The starting design is a 116-residue nanobody directed at a response regulatory domain-containing protein from Tessaracoccus. Structures and outcomes here are all computed rather than measured, so read every effect on binding as a prediction from a model.

Target sequence: MSPTVLVVEDDADVRSLIAFALGLDESWRVLTADSVAAALTVLESDGDVDIVLTDGQLGDGTSETVRAAAAPRPVVLLSAWADGPSANRVPETGYAVRIAKPFDPMTLSAALSSALAARSQHPDGE

Starting nanobody: EVQLVESGGGQVETGGSLRLSCQASGSTSSIRFIAWFRQRPGKEREFVATILGSSGSTTYGSSVKGRFTISRDNAKSTVYLQMNSLKPEDTAVYYCYAQSRDGQSWGQGTQVTVSS

Structure prediction before any mutation:
């Protein structure tokens, strides 16, 4: 039984690449959302989501809203490496792991699996 | 539907260069990304590089970063893989892959052989 990931990404090309990489060999059941609003709808209506992979900046908001709605599920943040310390950067606290853009899409499955495994080892949510 | 034809494979000595081409035809405006994969005999397919359809942003596998460059010529509907500083470990069949709104396509592959 494959775990379910919700991929939240407003760029259709990036979203397609991520879904392709995670869907290989049926390792993941992949759900997608192109906005904060769409992600919230999926999270409210699909109790099977195990983990969320989200871009930090979305057309209608940021990953912070998605993370709050996803709790206590682990959330993995995709963030732009080139953003630097400017004001547009999403804080990294509260995320299971951060993946810098540009990323190697073939590493995503392992990163998500590690984040899920870490949650199971620490169930009290400290 | 999208159809892909690779070309440009061949034999080259260690340290040499090759340029692969992937020509796309059909519904090319629907392409989300084009990628190169490679497969050594007896090994699983390995990601090499990708270029996003709209933005043209590129990403590389760690074993080729700094040596390979993916680029495109939209007028020719062609994606290129420039391979420099080639090593025997780069010997493989190289496949072009496209994901589009309507599905996915693989090319038939082109052989690259790097001799010592």
């Amino acid at each position: 039984m494959s775990p379910t990931v919700l991929v939240v990404e407003d760029d259709a090309d990036v979203r397609s690449l991520i879904a392709f990489a995670l869907g290989l060999d049926e390792s993941w059941r992949v759900l997608t959302a192109d906005s904060v609003a769409a992600a919230l709808t999926v999270l409210e209506s699909d109790g099977d989501v195990d983990i969320v992979l989200t871009d930090g900046q979305l057309g209608d908001g940021t990953s912070e809203t998605v993370r709050a709605a996803a709790a206590p599920r682990p959330v993995v943040l995709l963030s732009a490496w080139a953003d630097g310390p400017s004001a547009n950067r999403v804080p990294e606290t509260g995320y299971a792991v951060r993946i810098a853009k540009p990323f190697d899409p073939m590493t995503l499955s392992a990163a998500l699996s590690s984040a899920l495994a870490a949650r199971s080892q620490h169930p009290d949510g400290e | 539907e999208v159809q892909l034809v690779e070309s440009g494979g061949g034999q080259v000595e260690t340290g040499g260069s090759l340029r692969l081409s992937c020509q796309a035809s059909g519904s090319t405006s629907s392409i989300r990304f084009i990628a190169w994969f490679r497969q050594r005999p007896g090994k699983e397919r390995e990601f090499v590089a990708t270029i996003l359809g709209s933005s043209g942003s590129t990403t590389y596998g760690s074993s080729v970063k700094g040596r390979f460059t993916i680029s495109r010529d939209n007028a020719k509907s062609t994606v290129y893989l420039q391979m420099n500083s080639l090593k025997p470990e780069d010997t493989a069949v190289y496949y072009c892959y496209a994901q589009s709104r309507d599905g996915q396509s693989w090319g038939q592959g082109t052989q690259v052989t790097v001799s010592s």

Residues are numbered sequentially along each chain, without an antibody numbering scheme. The nanobody sits mainly against one target helix. In CDR1, R32 lies against the target's A12, D13 and S16, while F33 covers its S16, L17 and F20. In CDR2, T50 meets target L17, and L52 touches target D13, to which G53 and S54 make hydrogen bonds. Y97 of CDR3 and framework F37 both contact target F20, and framework F47 reaches a second patch at target P105 and M106.

Trial 1 makes the CDR2 change T50W, which is predicted to impair binding. The threonine rests against target L17, but with tryptophan the model cannot place the nanobody reliably. A large indole probably needs more room than this spot offers, and the starting design remains the parent sequence.

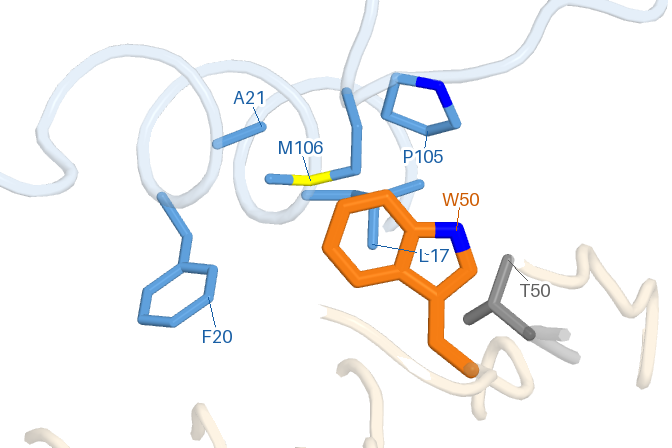
T50W is shown with target L17, F20, A21, P105 and M106, with the old side chain gray, the new one orange and target residues blue, as in all the close-ups. Throughout, dashed lines are the polar contacts of just the one model drawn; some don't hold up in repeat predictions, and the text doesn't count them.

Trial 2 tests F33L in CDR1, and predicted binding is weaker. The phenylalanine spans target S16, L17 and F20, whereas the leucine variant has no dependable docked structure. Leucine is also hydrophobic, so the likely loss is the reach and flat face of the ring. F33 stays.

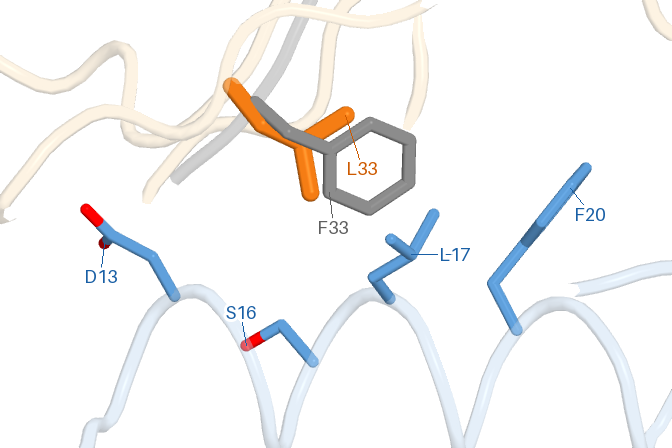
F33L is shown near target D13, S16, L17 and F20, with the variant laid onto the earlier design's pose.

In trial 3, the CDR2 change L52V ranks lower than the parent sequence. The leucine leans on target D13, right beside the binder residues that hydrogen-bond to that aspartate. With valine the binding mode becomes uncertain, perhaps because a shorter side chain that branches near the backbone supports the loop less well. The change is dropped.

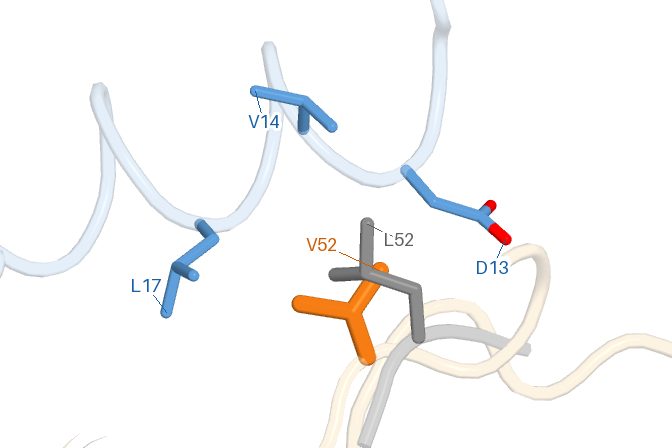
L52V is shown beside target D13, V14 and L17.

Trial 4 introduces Y97R in CDR3 and is predicted to bind worse. Tyrosine contacts target F20, and the arginine variant yields no trustworthy pose. Arginine can stack with aromatic rings, but a long, charged side chain may be hard to accommodate in this nonpolar area. The parent sequence is unchanged.

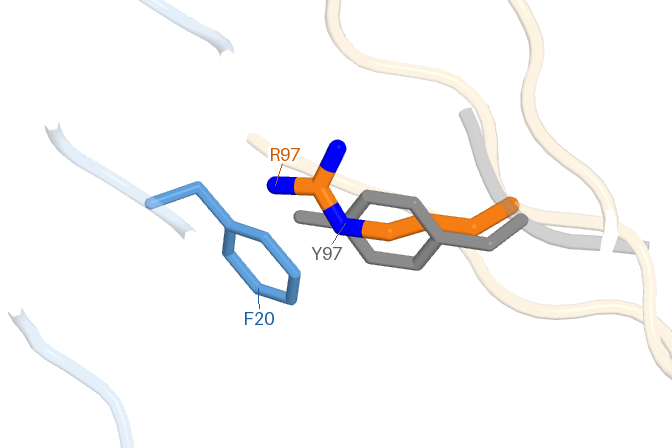
Y97R is shown next to target F20.

Trial 5 changes the same position with Y97V, and predicted binding is much stronger. Valine keeps the contact that tyrosine had with target F20. The binder's Q104 and W106 now reach that ring too, and its F37 gains a contact with target L24. A compact, nonpolar residue seems to let its neighbors close around the target's phenylalanine, which neither tyrosine nor arginine would readily allow. Y97V enters the parent sequence.

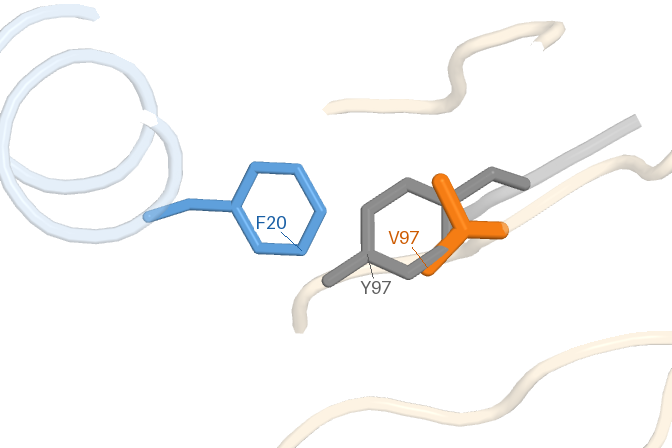
Y97V is shown next to target F20.

Trial 6, L52A in CDR2, is predicted to be strongly deleterious. In the current parent sequence the leucine touches both D13 and L17 of the target, while the alanine variant cannot be positioned with confidence. A lone methyl group is unlikely to bridge those residues. Together with the valine result, this suggests that the site needs leucine's length, and L52 is retained.

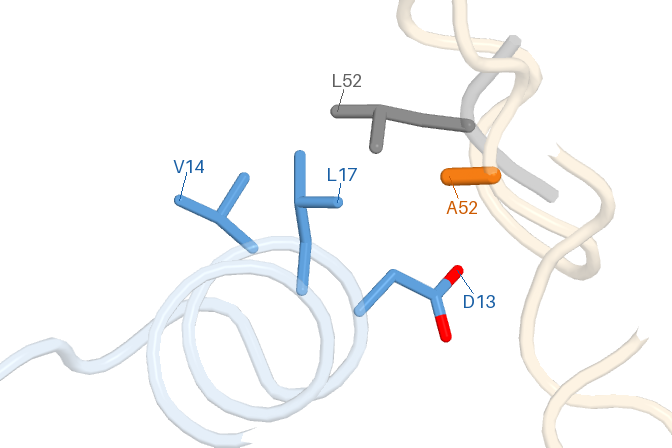
L52A is shown beside target D13, V14 and L17.

Trial 7 makes T50V in CDR2, which is predicted to improve binding. Both side chains lie against target L17 and have nearly the same shape, but valine has a methyl where threonine has a hydroxyl. The gain plausibly comes from giving the target's leucine a fully nonpolar neighbor without the bulk of tryptophan. The parent sequence now carries T50V and Y97V.

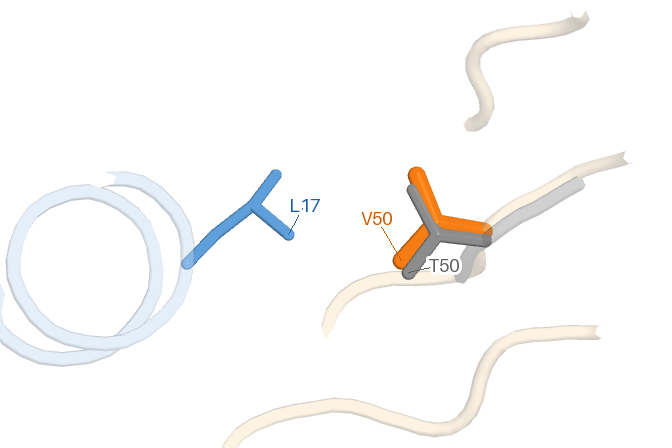
T50V is shown against target L17.

With T59W in CDR2, trial 8 ranks higher. The threonine only grazes the target's stretch from P102 to P105. Tryptophan settles against P102 and F103 in that loop and also against V14 and L17 in the helix. Its broad ring system appears to fill a hydrophobic space between the two that threonine leaves mostly empty. T59W is carried forward alongside the other two changes.

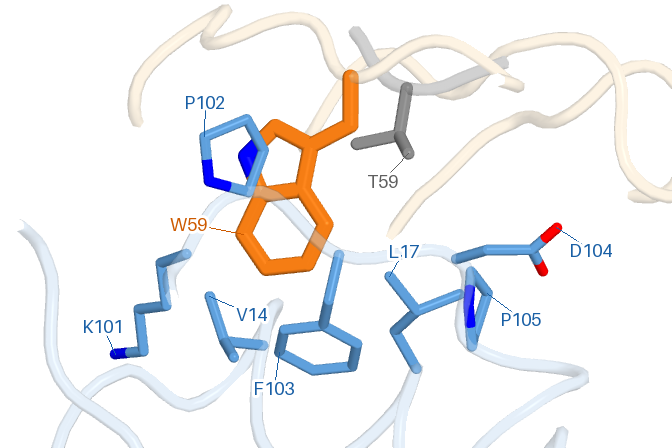
T59W is shown among target V14, L17, K101, P102, F103, D104 and P105.

Trial 9 tests R32W in CDR1 and is predicted to bind worse. Arginine lies along target A12, D13 and S16, and tryptophan keeps A12 and S16 but loses D13. The change also removes a positive charge from beside that aspartate, so a flexible, basic side chain probably suits this partly polar surface better than a rigid aromatic one. R32 stays.

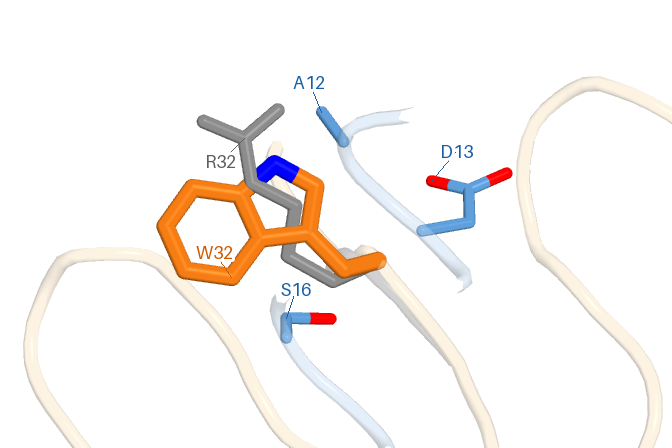
R32W is shown with target A12, D13 and S16.

In trial 10, the CDR3 change Q104M is predicted to be deleterious. Glutamine and methionine both touch target F20, so the contacts do not explain the difference. A more hydrophobic residue beside an aromatic ring is not automatically an advantage, and the parent sequence keeps its glutamine.

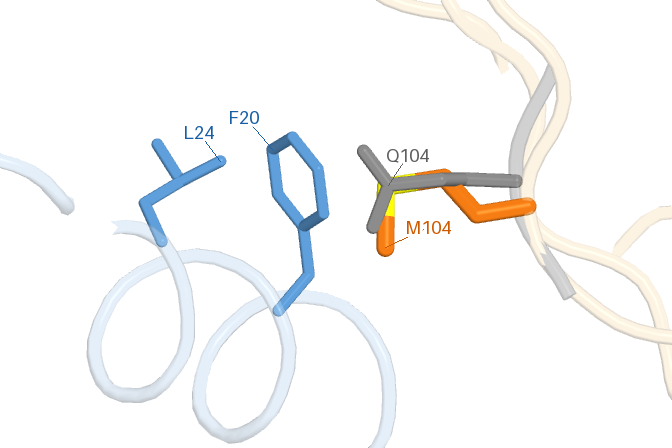
Q104M is shown near target F20 and L24.

Trial 11 makes W59Y in CDR2, and predicted binding is much weaker. Tyrosine holds on to target L17, P102 and F103 but misses V14, which tryptophan reaches. The binder's F47 also loses its contact with target D104. Aromatic character alone seems insufficient here, as the smaller ring covers less of the space between helix and loop. W59 is kept.

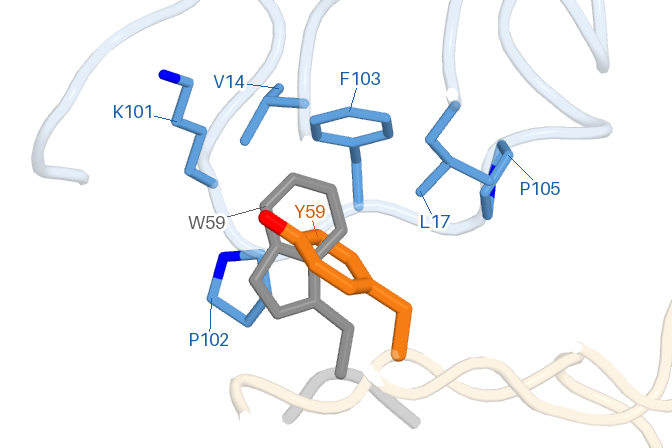
W59Y is shown among target V14, L17, K101, P102, F103 and P105.

Trial 12, F33Y in CDR1, ranks far below the parent sequence. Tyrosine retains phenylalanine's contacts with target S16 and L17 but gives up F20. The binder's R32 gains a hydrogen bond to target S16 while losing its packing against A12 and S16, and the backbone hydrogen bond between binder G53 and target D13 disappears. One added hydroxyl apparently shifts the fit along the helix, suggesting a snug, nonpolar site. The change is discarded.

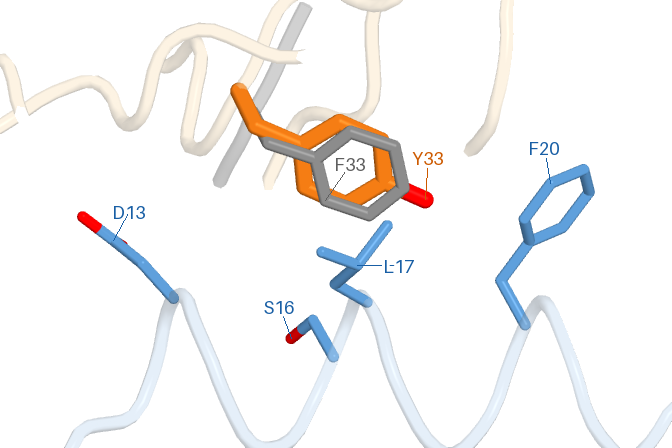
F33Y is shown with target D13, S16, L17 and F20.

Trial 13 introduces W59D in CDR2, which is predicted to impair binding severely. Aspartate makes a hydrogen bond to the backbone of target F103, in place of tryptophan's packing against V14, L17, P102 and F103. That bond probably cannot repay the lost hydrophobic surface or the cost of placing a charge among nonpolar residues. The parent sequence again keeps W59.

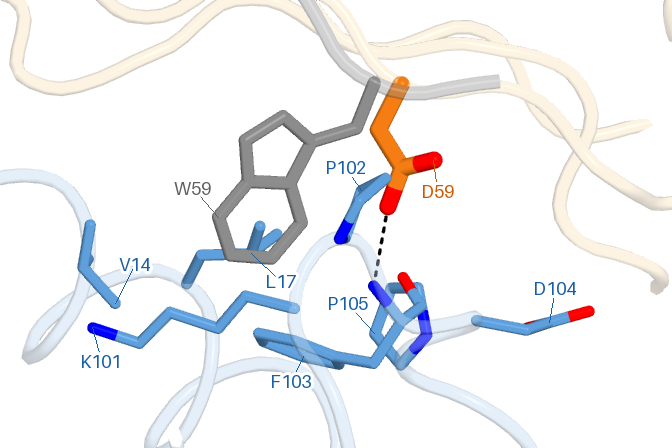
W59D is shown among target V14, L17, K101, P102, F103, D104 and P105.

Trial 14 tests F33I in CDR1 and is predicted to bind far worse. Like tyrosine, isoleucine keeps target S16 and L17 but loses F20. The interface rearranges, with binder A35 meeting target F20, binder L52 meeting target L17, and binder S55 replacing G53 in a backbone hydrogen bond to target D13. Meanwhile the binder's F47 comes away from target D104 and P105. Taken together, the leucine, tyrosine and isoleucine variants suggest that an unsubstituted phenyl ring sets how the nanobody sits on the helix, and F33 remains.

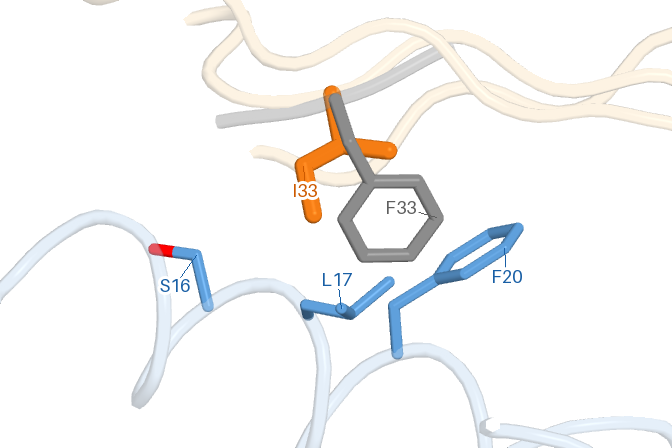
F33I is shown with target S16, L17 and F20, with the old binder laid onto the new pose.

For trial 15, L52I in CDR2, predicted binding is weaker. Isoleucine keeps leucine's contact with target D13 and adds V14. Binder R32 forms a salt bridge with target D13, and binder S54 a hydrogen bond to target D11, but the backbone hydrogen bond between binder G53 and target D13 is lost. As with valine, branching near the backbone may disturb the loop, here by enough to outweigh the new contacts. L52 stays in place.

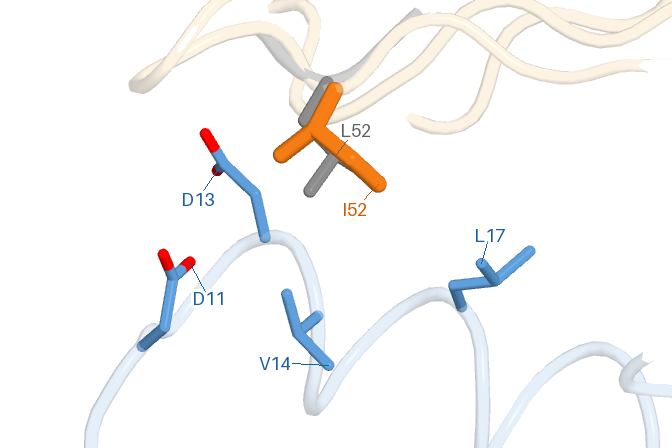
L52I is shown beside target D11, D13, V14 and L17.

Trial 16 makes S54A in CDR2, which is predicted to be about neutral. Serine bonds to target D13 through both its backbone and its side chain, and alanine preserves only the backbone bond. The hydroxyl therefore seems to contribute little, perhaps because water can take its place. With no clear gain, the parent sequence keeps S54.

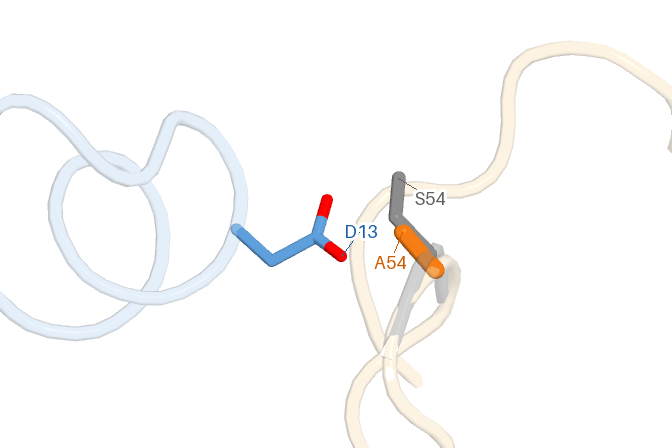
S54A is shown next to target D13.

Trial 17 applies V50T in CDR2, restoring the original residue, and ranks lower. Threonine touches target L17 just as valine does, and the binder's W59 picks up a contact with target K101. The result agrees with trial 7, now with W59 present, and again points to a preference for a methyl over a hydroxyl beside the target's leucine. V50 is retained.

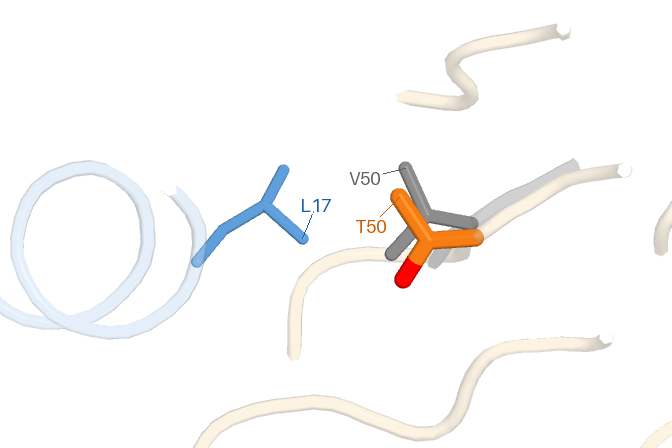
V50T is shown against target L17.

The best design overall is the one from trial 8, carrying T50V, T59W and Y97V. It is predicted to bind far better than the starting design, and its interface is modeled with confidence.

Final nanobody: EVQLVESGGGQVETGGSLRLSCQASGSTSSIRFIAWFRQRPGKEREFVAVILGSSGSTWYGSSVKGRFTISRDNAKSTVYLQMNSLKPEDTAVYYCVAQSRDGQSWGQGTQVTVSS

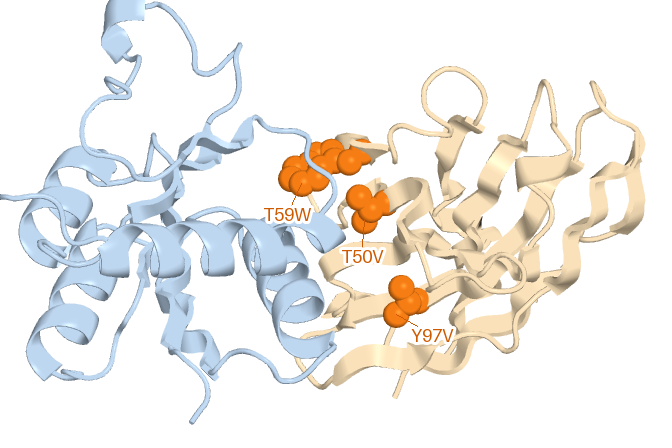
The whole final complex is shown with the target pale blue, the binder pale orange and the side chains that differ from the start as orange spheres.

For this target, the predictions favor a binder that closely covers the hydrophobic helix face formed by V14, L17 and F20 and extends onto the neighboring stretch from P102 to M106. Binder position 33 favors phenylalanine, lying across target S16, L17 and F20. Position 50 favors a small, nonpolar valine against target L17. Position 97 also favors valine, which appears to leave room for the binder's F37, Q104 and W106 around target F20. Bulk pays off at binder position 59, where tryptophan links the target's helix to its P102 and F103, while binder F47 covers target D104 and P105 nearby.

Around target D13, the predictions favor arginine at binder position 32, leucine at 52, and intact backbone hydrogen bonds from 53 and 54, with the serine hydroxyl at 54 apparently optional. They argue against large side chains at binder positions 50 and 97, a charge at 59 or 97, a smaller ring at 59, and tryptophan at 32. Even conservative replacements of the binder's F33 and L52 rank lower, as does methionine at its position 104, so added hydrophobicity or extra contacts are worth pursuing only where the shape fits.